Student: The target is a PAS domain-containing protein from Pelagibius.

Target sequence: MQFLNQLGEPLLVELYQYWLARCDGRRAPARADIDPIDIPKLLPYVTLTEVLGDGARFRYRLAGTKVEERFGCSLTNCFVEDLMQGAYLTYVQDLYKKLLASFAPLYSESSFGLDRTPTFRAKRLMLPLSDNQQSANMVLSGMLYVPADPNDRSTVLRSLDRFNPPGRGAL

Starting nanobody, numbered sequentially along the chain: QVQLVESGGGLVQVGGSLRLSCVVSGSSVRINVIGWYRQAPGKRREMVADIGAFDLTEYAGSVKGRFTISRDNAKKTSYLQMNNVKPEDTGVYYCRLKRGRYYWGQGTQVTVSS

Predicted starting complex, target first:
């Protein structure tokens, strides 16, 4: 994927390639097709979330050590809305809803911080998993948290749908 | 059984400072999203400040620049530093923890006198 290669984030490229290899002709892998033992170098940066209530809630089932260090706590079995608040929670919840609606990989990055001054930038690759091949029941995500550039307030949102590529500006 | 206990309230002069504390007790409780609310007599309880993931904070417009929320996860404690207080800051201050549902403390009175 040319866009992902241009990000300069090889961990996210590697995660996408792993997910793609597990599709095996399907639109998305099932949860059972994803095995942490296959991705030991990526595991510290990934989360696995369960989709509950037809997309009403999202619960972490697995979270890598680098993600948990950033949050300062274990995420396992916590709901998204219990770990974050405000604009960041809204941003994360909106990404989950967009991924479910498209049933396709989603990349996003945005900056957040105190008093309108960004302190970090979240880079996120979200990959659907589906047991029924009609809707995602889990989401595999790669998470990088980097220092914010105070002059960069942009939000990147990019669908990586192989079967229905977006037109320019379609996202 | 999660319990929240506020302390540090009292009488403070206009322009003065006061620090409120909220200690959260309960086995294996994490302070992920915690905030401070206040209620003046005859008014609805209103948000003052909250703090969540990555120490991201939100403040009511009326306190921004004067109040600072923080937390110490090791002590399971949230703090509200109130600087340059005004008469309109008078009220009962409550902490609220979000953990599947909302948990509230009993409140601590802050009275700003001229």
């Amino acid at each position: 994927m040319q866009f992902l290669n241009q990000l300069g984030e090889p961990l996210l490229v590697e995660l996408y390639q792993y997910w793609l290899a597990r599709c095996d002709g399907r639109r998305a892998p099932a949860r059972a097709d994803i095995d942490p033992i296959d991705i030991p170098k990526l595991l510290p940066y990934v989360t696995l979330t369960e989709v509950l209530g037809d997309g009403a809630r999202f619960r972490y089932r697995l979270a890598g050590t680098k993600v948990e260090e950033r949050f300062g706590c274990s995420l396992t079995n916590c709901f998204v809305e219990d770990l974050m608040q405000g604009a960041y929670l809204t941003y994360v919840q909106d990404l989950y809803k967009k991924l479910l609606a498209s049933f396709a990989p989603l990349y996003s990055e945005s900056s957040f911080g105190l008093d309108r001054t960004p302190t970090f930038r979240a880079k996120r690759l979200m990959l659907p998993l589906s047991d029924n091949q009609q809707s995602a029941n889990m989401v595999l995500s790669g998470m990088l948290y980097v220092p914010a550039d105070p002059n960069d307030r942009s939000t990147v949102l990019r669908s990586l749908d192989r079967f229905n590529p977006p037109g320019r500006g379609a996202l | 059984q999660v319990q929240l206990v506020e302390s540090g309230g009292g009488l403070v002069q206009v322009g003065g400072s006061l620090r409120l504390s909220c200690v959260v007790s309960g086995s294996s409780v994490r302070i992920n999203v915690i905030g401070w609310y206040r209620q003046a007599p005859g008014k609805r309880r209103e948000m003052v400040a909250d703090i969540g993931a990555f120490d991201l904070t939100e403040y009511a417009g009326s306190v921004k620049g004067r109040f600072t929320i923080s937390r110490d996860n090791a002590k399971k404690t949230s703090y509200l530093q109130m600087n340059n207080v005004k008469p309109e800051d008078t009220g009962v201050y409550y902490c609220r923890l979000k953990r599947g549902r909302y948990y509230w403390g009993q409140g601590t009175q802050v009275t700003v006198s001229s």

All structures and outcomes here are computed predictions, not measurements.

The first candidate combines p.Val33Asp in the binder's CDR1 with p.Tyr59Phe in CDR2. How does it fare?

Tutor: It ranks far lower, so the starting design remains the incumbent. Binder Val33 rests against target Leu83, Met84 and Gln85, while Tyr59 only grazes the target's Asp115. The candidate cannot be placed reliably. Burying a charge beside hydrophobic residues is a plausible cost, though the two substitutions are not separated.

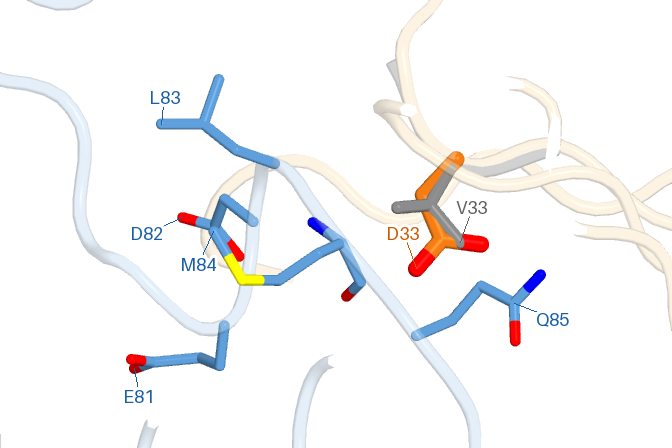
p.Val33Asp overlaid on the earlier pose near target Leu83, Met84 and Gln85, with the old side chain gray, the new one orange and target residues blue. Only one of the repeated predictions is pictured each time, with dashes for its possible hydrogen bonds; a bond that most other predictions lack is treated as absent in the text.

Student: What about p.Ile31Phe in CDR1?

Tutor: It is predicted to be tolerated, with no gain, and is not kept. Neither side chain makes a lasting contact with the target. Neighboring binder Arg30 loses touch with target Cys73, apparently at little cost.

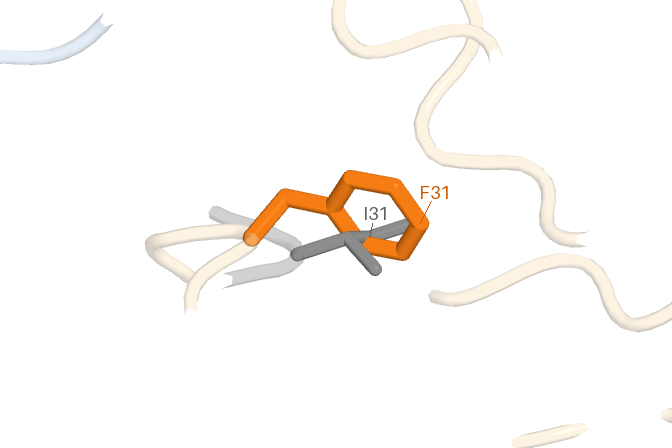
p.Ile31Phe, with no target residue near enough to draw.

Student: And p.Asp50Thr, p.Ile51Gln and p.Leu56Asn together in CDR2?

Tutor: Predicted binding is much weaker, and the incumbent stays. Binder Asp50 and the backbone of Leu56 hydrogen-bond to target Gln85, which Ile51 only brushes. Leu56 also lies against target Tyr88, Phe112, Gly113 and Phe120. No dependable pose emerges for the candidate, but polar asparagine probably suits that aromatic patch poorly.

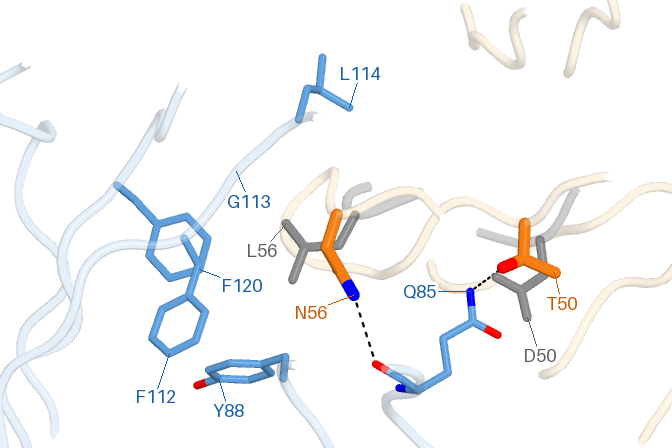
p.Leu56Asn and p.Asp50Thr with target Gln85, Tyr88, Phe112 and Phe120.

Student: How does p.Thr57Ile in CDR2 do with p.Gly100Met in CDR3?

Tutor: The pair is predicted to be harmful and is dropped. In the incumbent, Thr57 touches target Leu114, and the Gly100 backbone hydrogen-bonds to target Asp82. Replacing flexible glycine might disturb that bond, but the candidate's placement is too uncertain to blame either substitution.

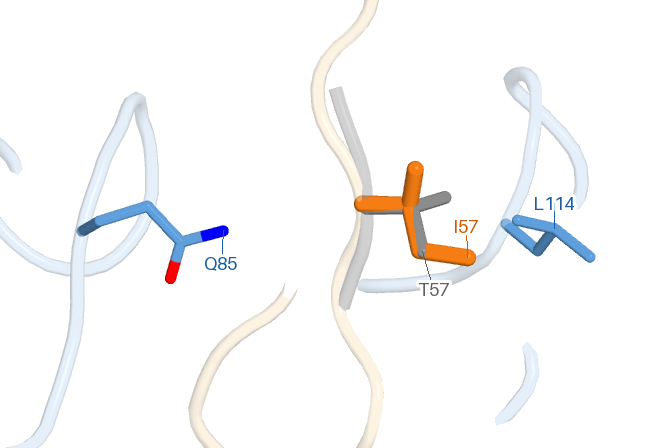
p.Thr57Ile beside target Gln85 and Leu114.

Student: What does p.Lys98Ser in CDR3 do?

Tutor: It is predicted to be harmless, but is not adopted. Lys98 leans on target Glu81 and hydrogen-bonds to its backbone, whereas serine scarcely reaches Glu81 or Asp82. Those lysine contacts therefore seem dispensable.

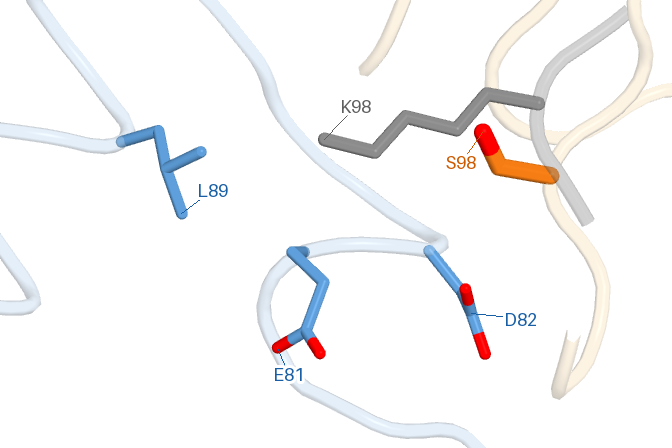
p.Lys98Ser near target Glu81, Asp82 and Leu89.

Student: Suppose CDR2 takes p.Phe54Met and p.Tyr59Arg?

Tutor: That candidate ranks higher and becomes the incumbent. Met54 meets the same target residues as phenylalanine: Arg70, Phe71, Tyr88, Phe120 and Tyr145. Where tyrosine hardly reaches target Asp115, Arg59 lies against it, adding a salt bridge and a hydrogen bond from its own backbone. Binder Thr57 also gains a backbone-to-backbone bond with Asp115, while Arg30 leaves target Cys73. Charge pairing is a likely explanation, although flexible methionine may contribute.

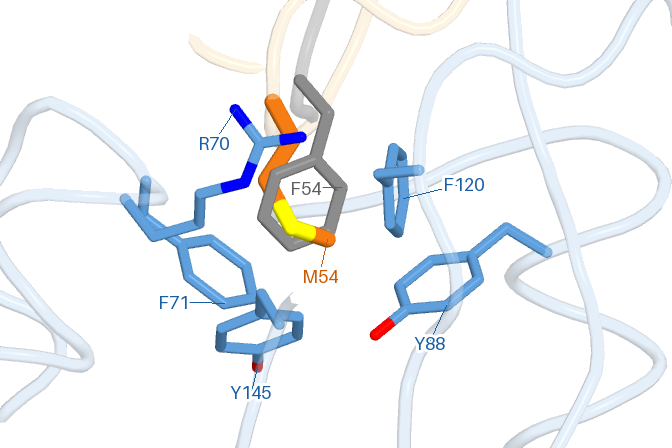
p.Phe54Met among target Arg70, Phe71, Tyr88, Phe120 and Tyr145.

Student: What happens with p.Glu58Asp in CDR2?

Tutor: Predicted binding is about the same, so Glu58 stays. The shorter aspartate loses a hydrogen bond to the backbone of target Ala87 and only skims Gln85 and Gly86. Binder Ala53 gains contact with target Tyr88. Either that compensates or the lost bond matters little.

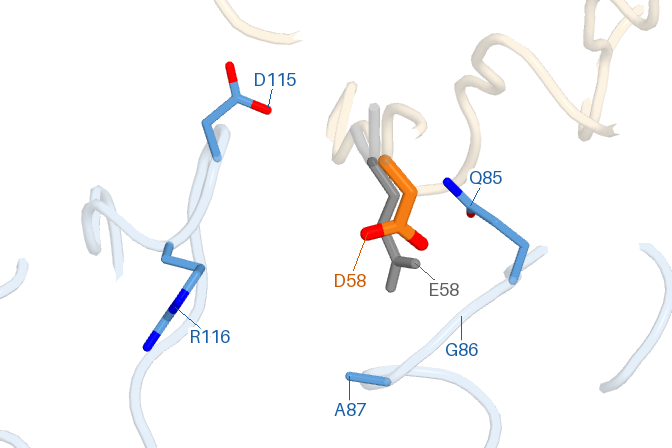
p.Glu58Asp near target Gln85, Gly86 and Ala87.

Student: How about p.Asn32Ala and p.Val33Ile in CDR1, with p.Arg59Tyr?

Tutor: The combination ranks lower and is set aside. Ala32 still touches target Leu83, while Ile33 trades target Gln85 for Asp82. Tyr59 gives up the salt bridge and hydrogen bond to target Asp115. Binder Thr57 also loses its bond there, and Asp50 disengages from target Gln85. Undoing the Asp115 interactions may explain part of the drop.

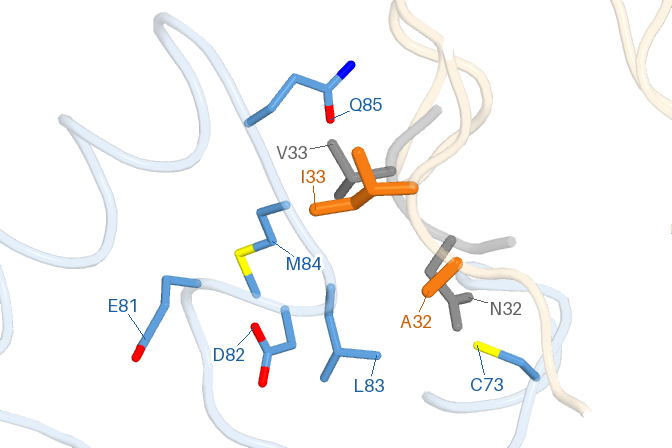
p.Val33Ile and p.Asn32Ala with target Asp82, Leu83, Met84 and Gln85.

Student: And p.Arg30Pro in CDR1, with p.Leu56Ile and p.Thr57Ile?

Tutor: Together they are predicted to be advantageous, and all are carried forward. Pro30 rests on target Cys73, replacing arginine's hydrogen bond to the target's Ser74 backbone. Ile56 retains target Tyr88, Phe112 and Phe120 but not Gly113, and binder positions 50 and 56 lose their hydrogen bonds to target Gln85. Ile57 keeps its contacts with target Leu114 and Asp115 and adds a backbone-to-backbone bond with Gly113. Adjacent beta-branched isoleucines may favor an extended strand suited to that pairing, but no substitution earns the credit alone.

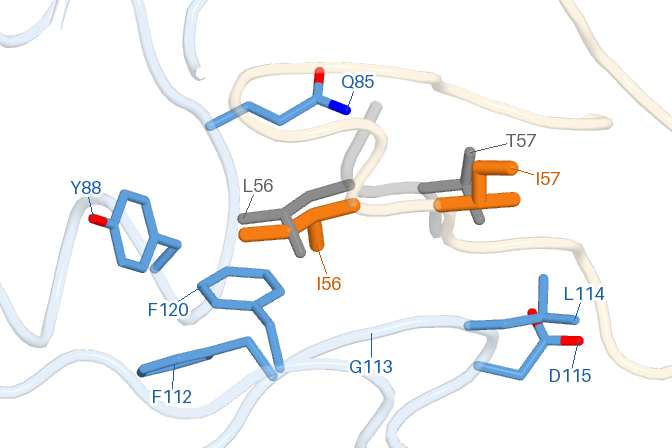
p.Leu56Ile and p.Thr57Ile along target Phe112, Gly113, Leu114 and Asp115.

Student: What comes of p.Ile56Trp, p.Arg59Phe and p.Gly100Ala?

Tutor: They are predicted to be severely damaging, and none is kept. Without a trustworthy pose, the reasons are guesses. Tryptophan may be too bulky for isoleucine's place on the target's aromatic patch, phenylalanine cannot form a salt bridge with target Asp115, and alanine may strain the backbone bonded to target Asp82.

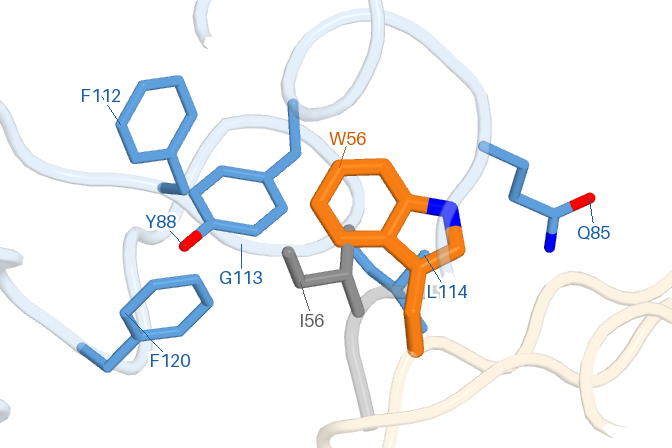
p.Ile56Trp with target Tyr88, Phe112 and Phe120.

Student: What about p.Ile56Met with p.Ile57Leu?

Tutor: This candidate ranks much lower, so both isoleucines stay. Met56 keeps the aromatic contacts, touches target Gly113 and regains the backbone bond to target Gln85. However, Leu57 loses the backbone pairing with Gly113, and binder Arg59 no longer sits snugly against target Asp115. Both replacements are hydrophobic, which suggests that shape matters here too.

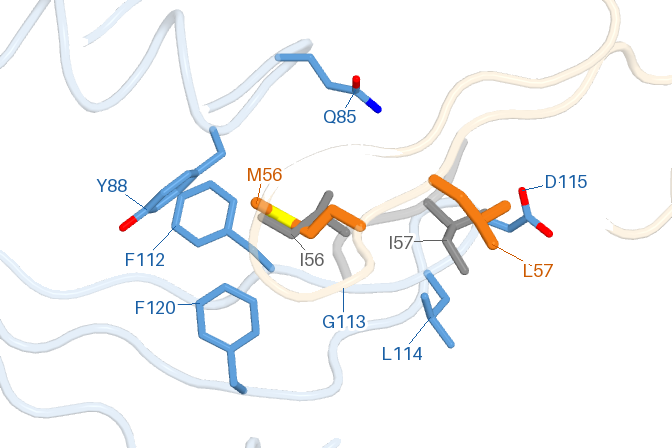
p.Ile56Met and p.Ile57Leu with target Tyr88, Gly113, Leu114 and Asp115.

Student: And p.Gly52Asn with p.Met54Tyr, both in CDR2?

Tutor: Predicted binding is far weaker, leaving the incumbent in place. Gly52 lies just within reach of target Gln85, and Met54 occupies the target's largely aromatic pocket. The candidate has no reliable placement. Since phenylalanine fits at 54 in the starting design, a ring alone is an unlikely cause; tyrosine's hydroxyl or the added side chain at 52 may be hard to accommodate.

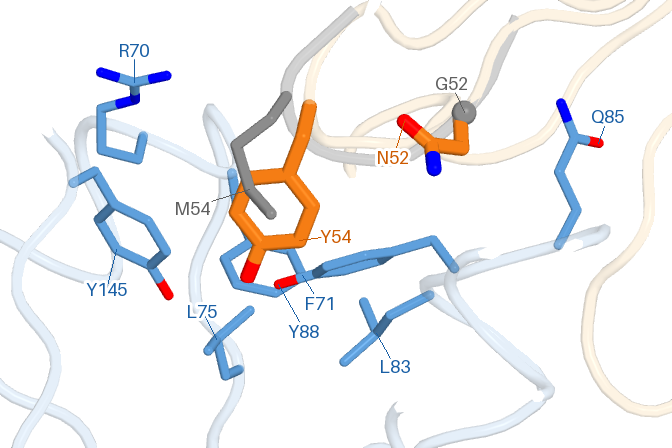
p.Met54Tyr and p.Gly52Asn overlaid on the earlier pose, with target Arg70, Phe71, Gln85, Tyr88 and Tyr145.

Student: How do p.Asn32Met and p.Asp50Gln fare?

Tutor: They are predicted to be harmful together and are not retained. Met32 touches target Phe71, Cys73 and Leu83, but lacks asparagine's hydrogen bond to the Phe71 backbone. Gln50 adds a hydrogen bond to the existing contact with target Gln85. The loss at 32 may outweigh these gains, though this pair cannot establish that.

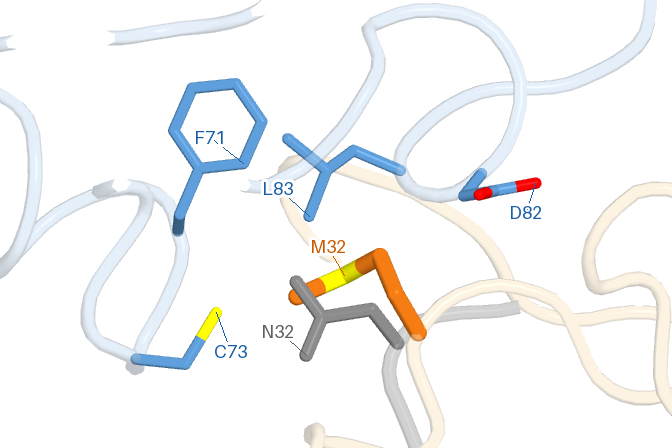
p.Asn32Met beside target Phe71, Cys73 and Leu83.

Student: What of p.Gly52Glu, p.Ile56Leu and p.Gly100Pro?

Tutor: The candidate ranks far lower and is discarded. Glu52 presses against target Gln85 and Leu56 keeps the aromatic contacts, but Pro100 loses the backbone bond to target Asp82, perhaps because proline has no amide hydrogen. Binder Asn32 also leaves target Leu83. A new salt bridge from binder Glu58 to target Arg116 and a hydrogen bond from binder Arg96 to Gln85 do not make up the difference.

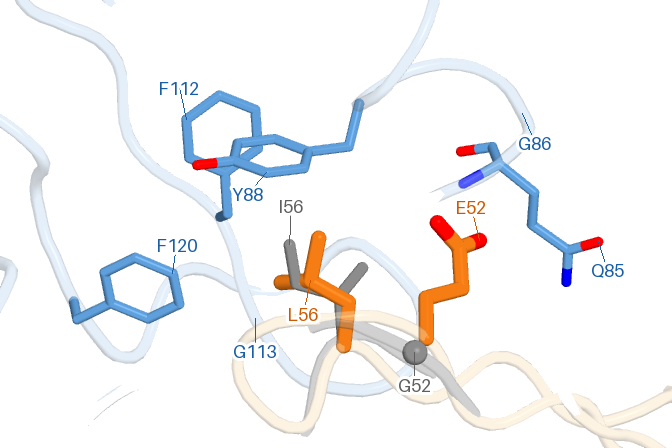
p.Ile56Leu and p.Gly52Glu with target Gln85, Tyr88, Phe112 and Phe120.

Student: And p.Ile57Ala with p.Arg59Tyr?

Tutor: That pair is predicted to be very damaging, so the incumbent holds. Ala57 loses the backbone bonds to target Gly113 and Asp115 and only brushes Leu114. Tyr59 touches Asp115 without arginine's salt bridge or hydrogen bond. Both probably loosen the hold on the same target loop.

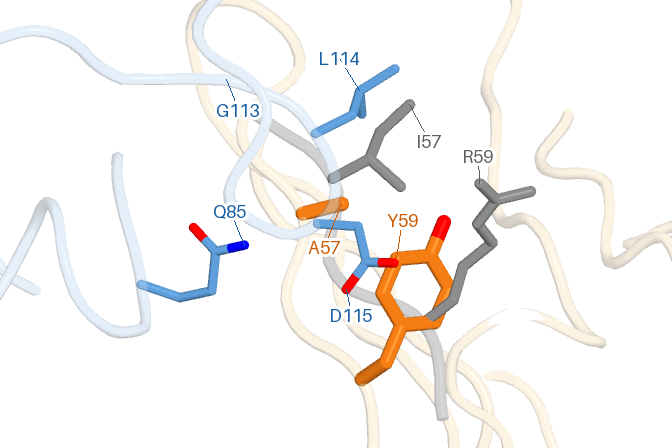
p.Ile57Ala and p.Arg59Tyr near target Gly113, Leu114 and Asp115.

Student: What does p.Arg99Phe in CDR3 do?

Tutor: It is predicted to be helpful, giving a new incumbent. Arginine hardly meets target Asp82, whereas phenylalanine settles against both Asp82 and Cys78. Elsewhere, binder Glu58 gains a salt bridge with target Arg116, and framework Asn73 meets target Gly72. The gain belongs to this substitution, plausibly because a flat ring fits that surface better than a mobile, charged chain.

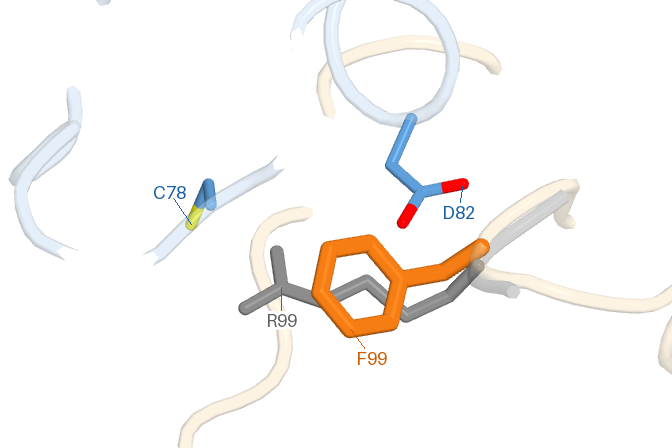
p.Arg99Phe beside target Cys78 and Asp82.

Student: How does p.Asn32Met do alone?

Tutor: Predicted binding is weaker, so Asn32 stays. Methionine again touches target Phe71, Cys73 and Leu83 while forfeiting the bond to the Phe71 backbone. Binder Asn73 swaps its close contact with target Gly72 for a hydrogen bond to that residue's backbone. Position 32 appears to benefit more from a well-placed polar group than from extra hydrophobic surface.

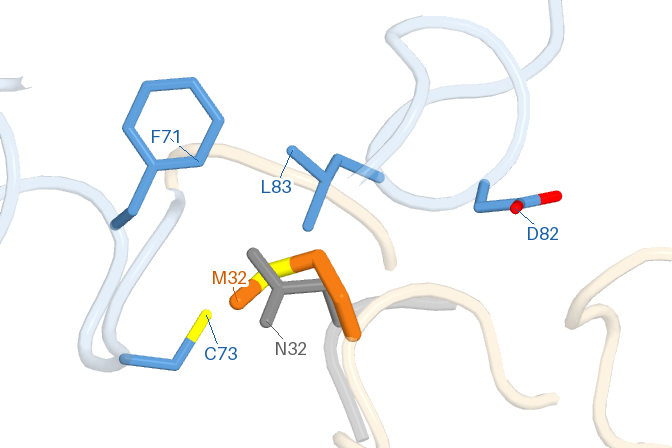
p.Asn32Met with target Phe71, Cys73, Asp82 and Leu83.

Student: Which design is best overall?

Tutor: The incumbent carrying p.Arg30Pro, p.Phe54Met, p.Leu56Ile, p.Thr57Ile, p.Tyr59Arg and p.Arg99Phe. It ranks far higher than the start, and its interface is predicted with moderate confidence.

Final sequence: QVQLVESGGGLVQVGGSLRLSCVVSGSSVPINVIGWYRQAPGKRREMVADIGAMDIIERAGSVKGRFTISRDNAKKTSYLQMNNVKPEDTGVYYCRLKFGRYYWGQGTQVTVSS

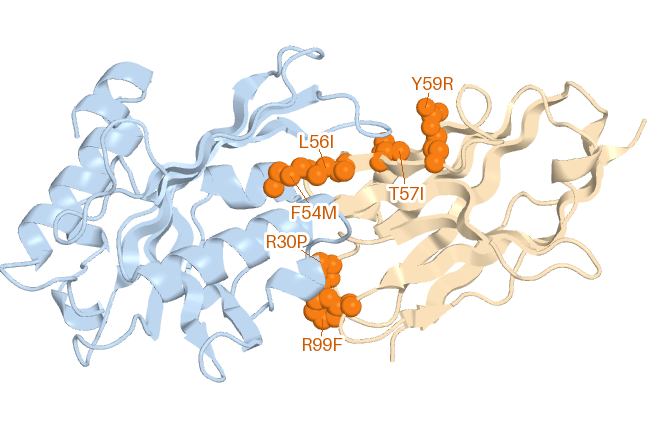
The final complex, with the target pale blue, the binder pale orange and side chains that differ from the start as orange spheres.

Student: So what does this target want from a binder?

Tutor: The predictions favor a CDR2 with medium-sized hydrophobic side chains, Met54 and Ile56, against the target's aromatic surface around Tyr88 and Phe120. Beside them, they favor beta-branched Ile57 pairing its backbone with target Gly113 and Asp115, and positively charged Arg59 meeting Asp115. These preferences all come from combined substitutions.

Single substitutions support an aromatic ring at binder position 99 and hydrogen-bonding asparagine at 32, while positions 31, 58 and 98 tolerate the replacements tried. Less directly, the predictions favor keeping a small hydrophobic residue at 33 and glycines at 52 and 100. They argue against a charge at 33, a polar or very bulky residue at 56, and changes that sacrifice the backbone pairing at 57 or the salt bridge at 59, even when new contacts appear elsewhere.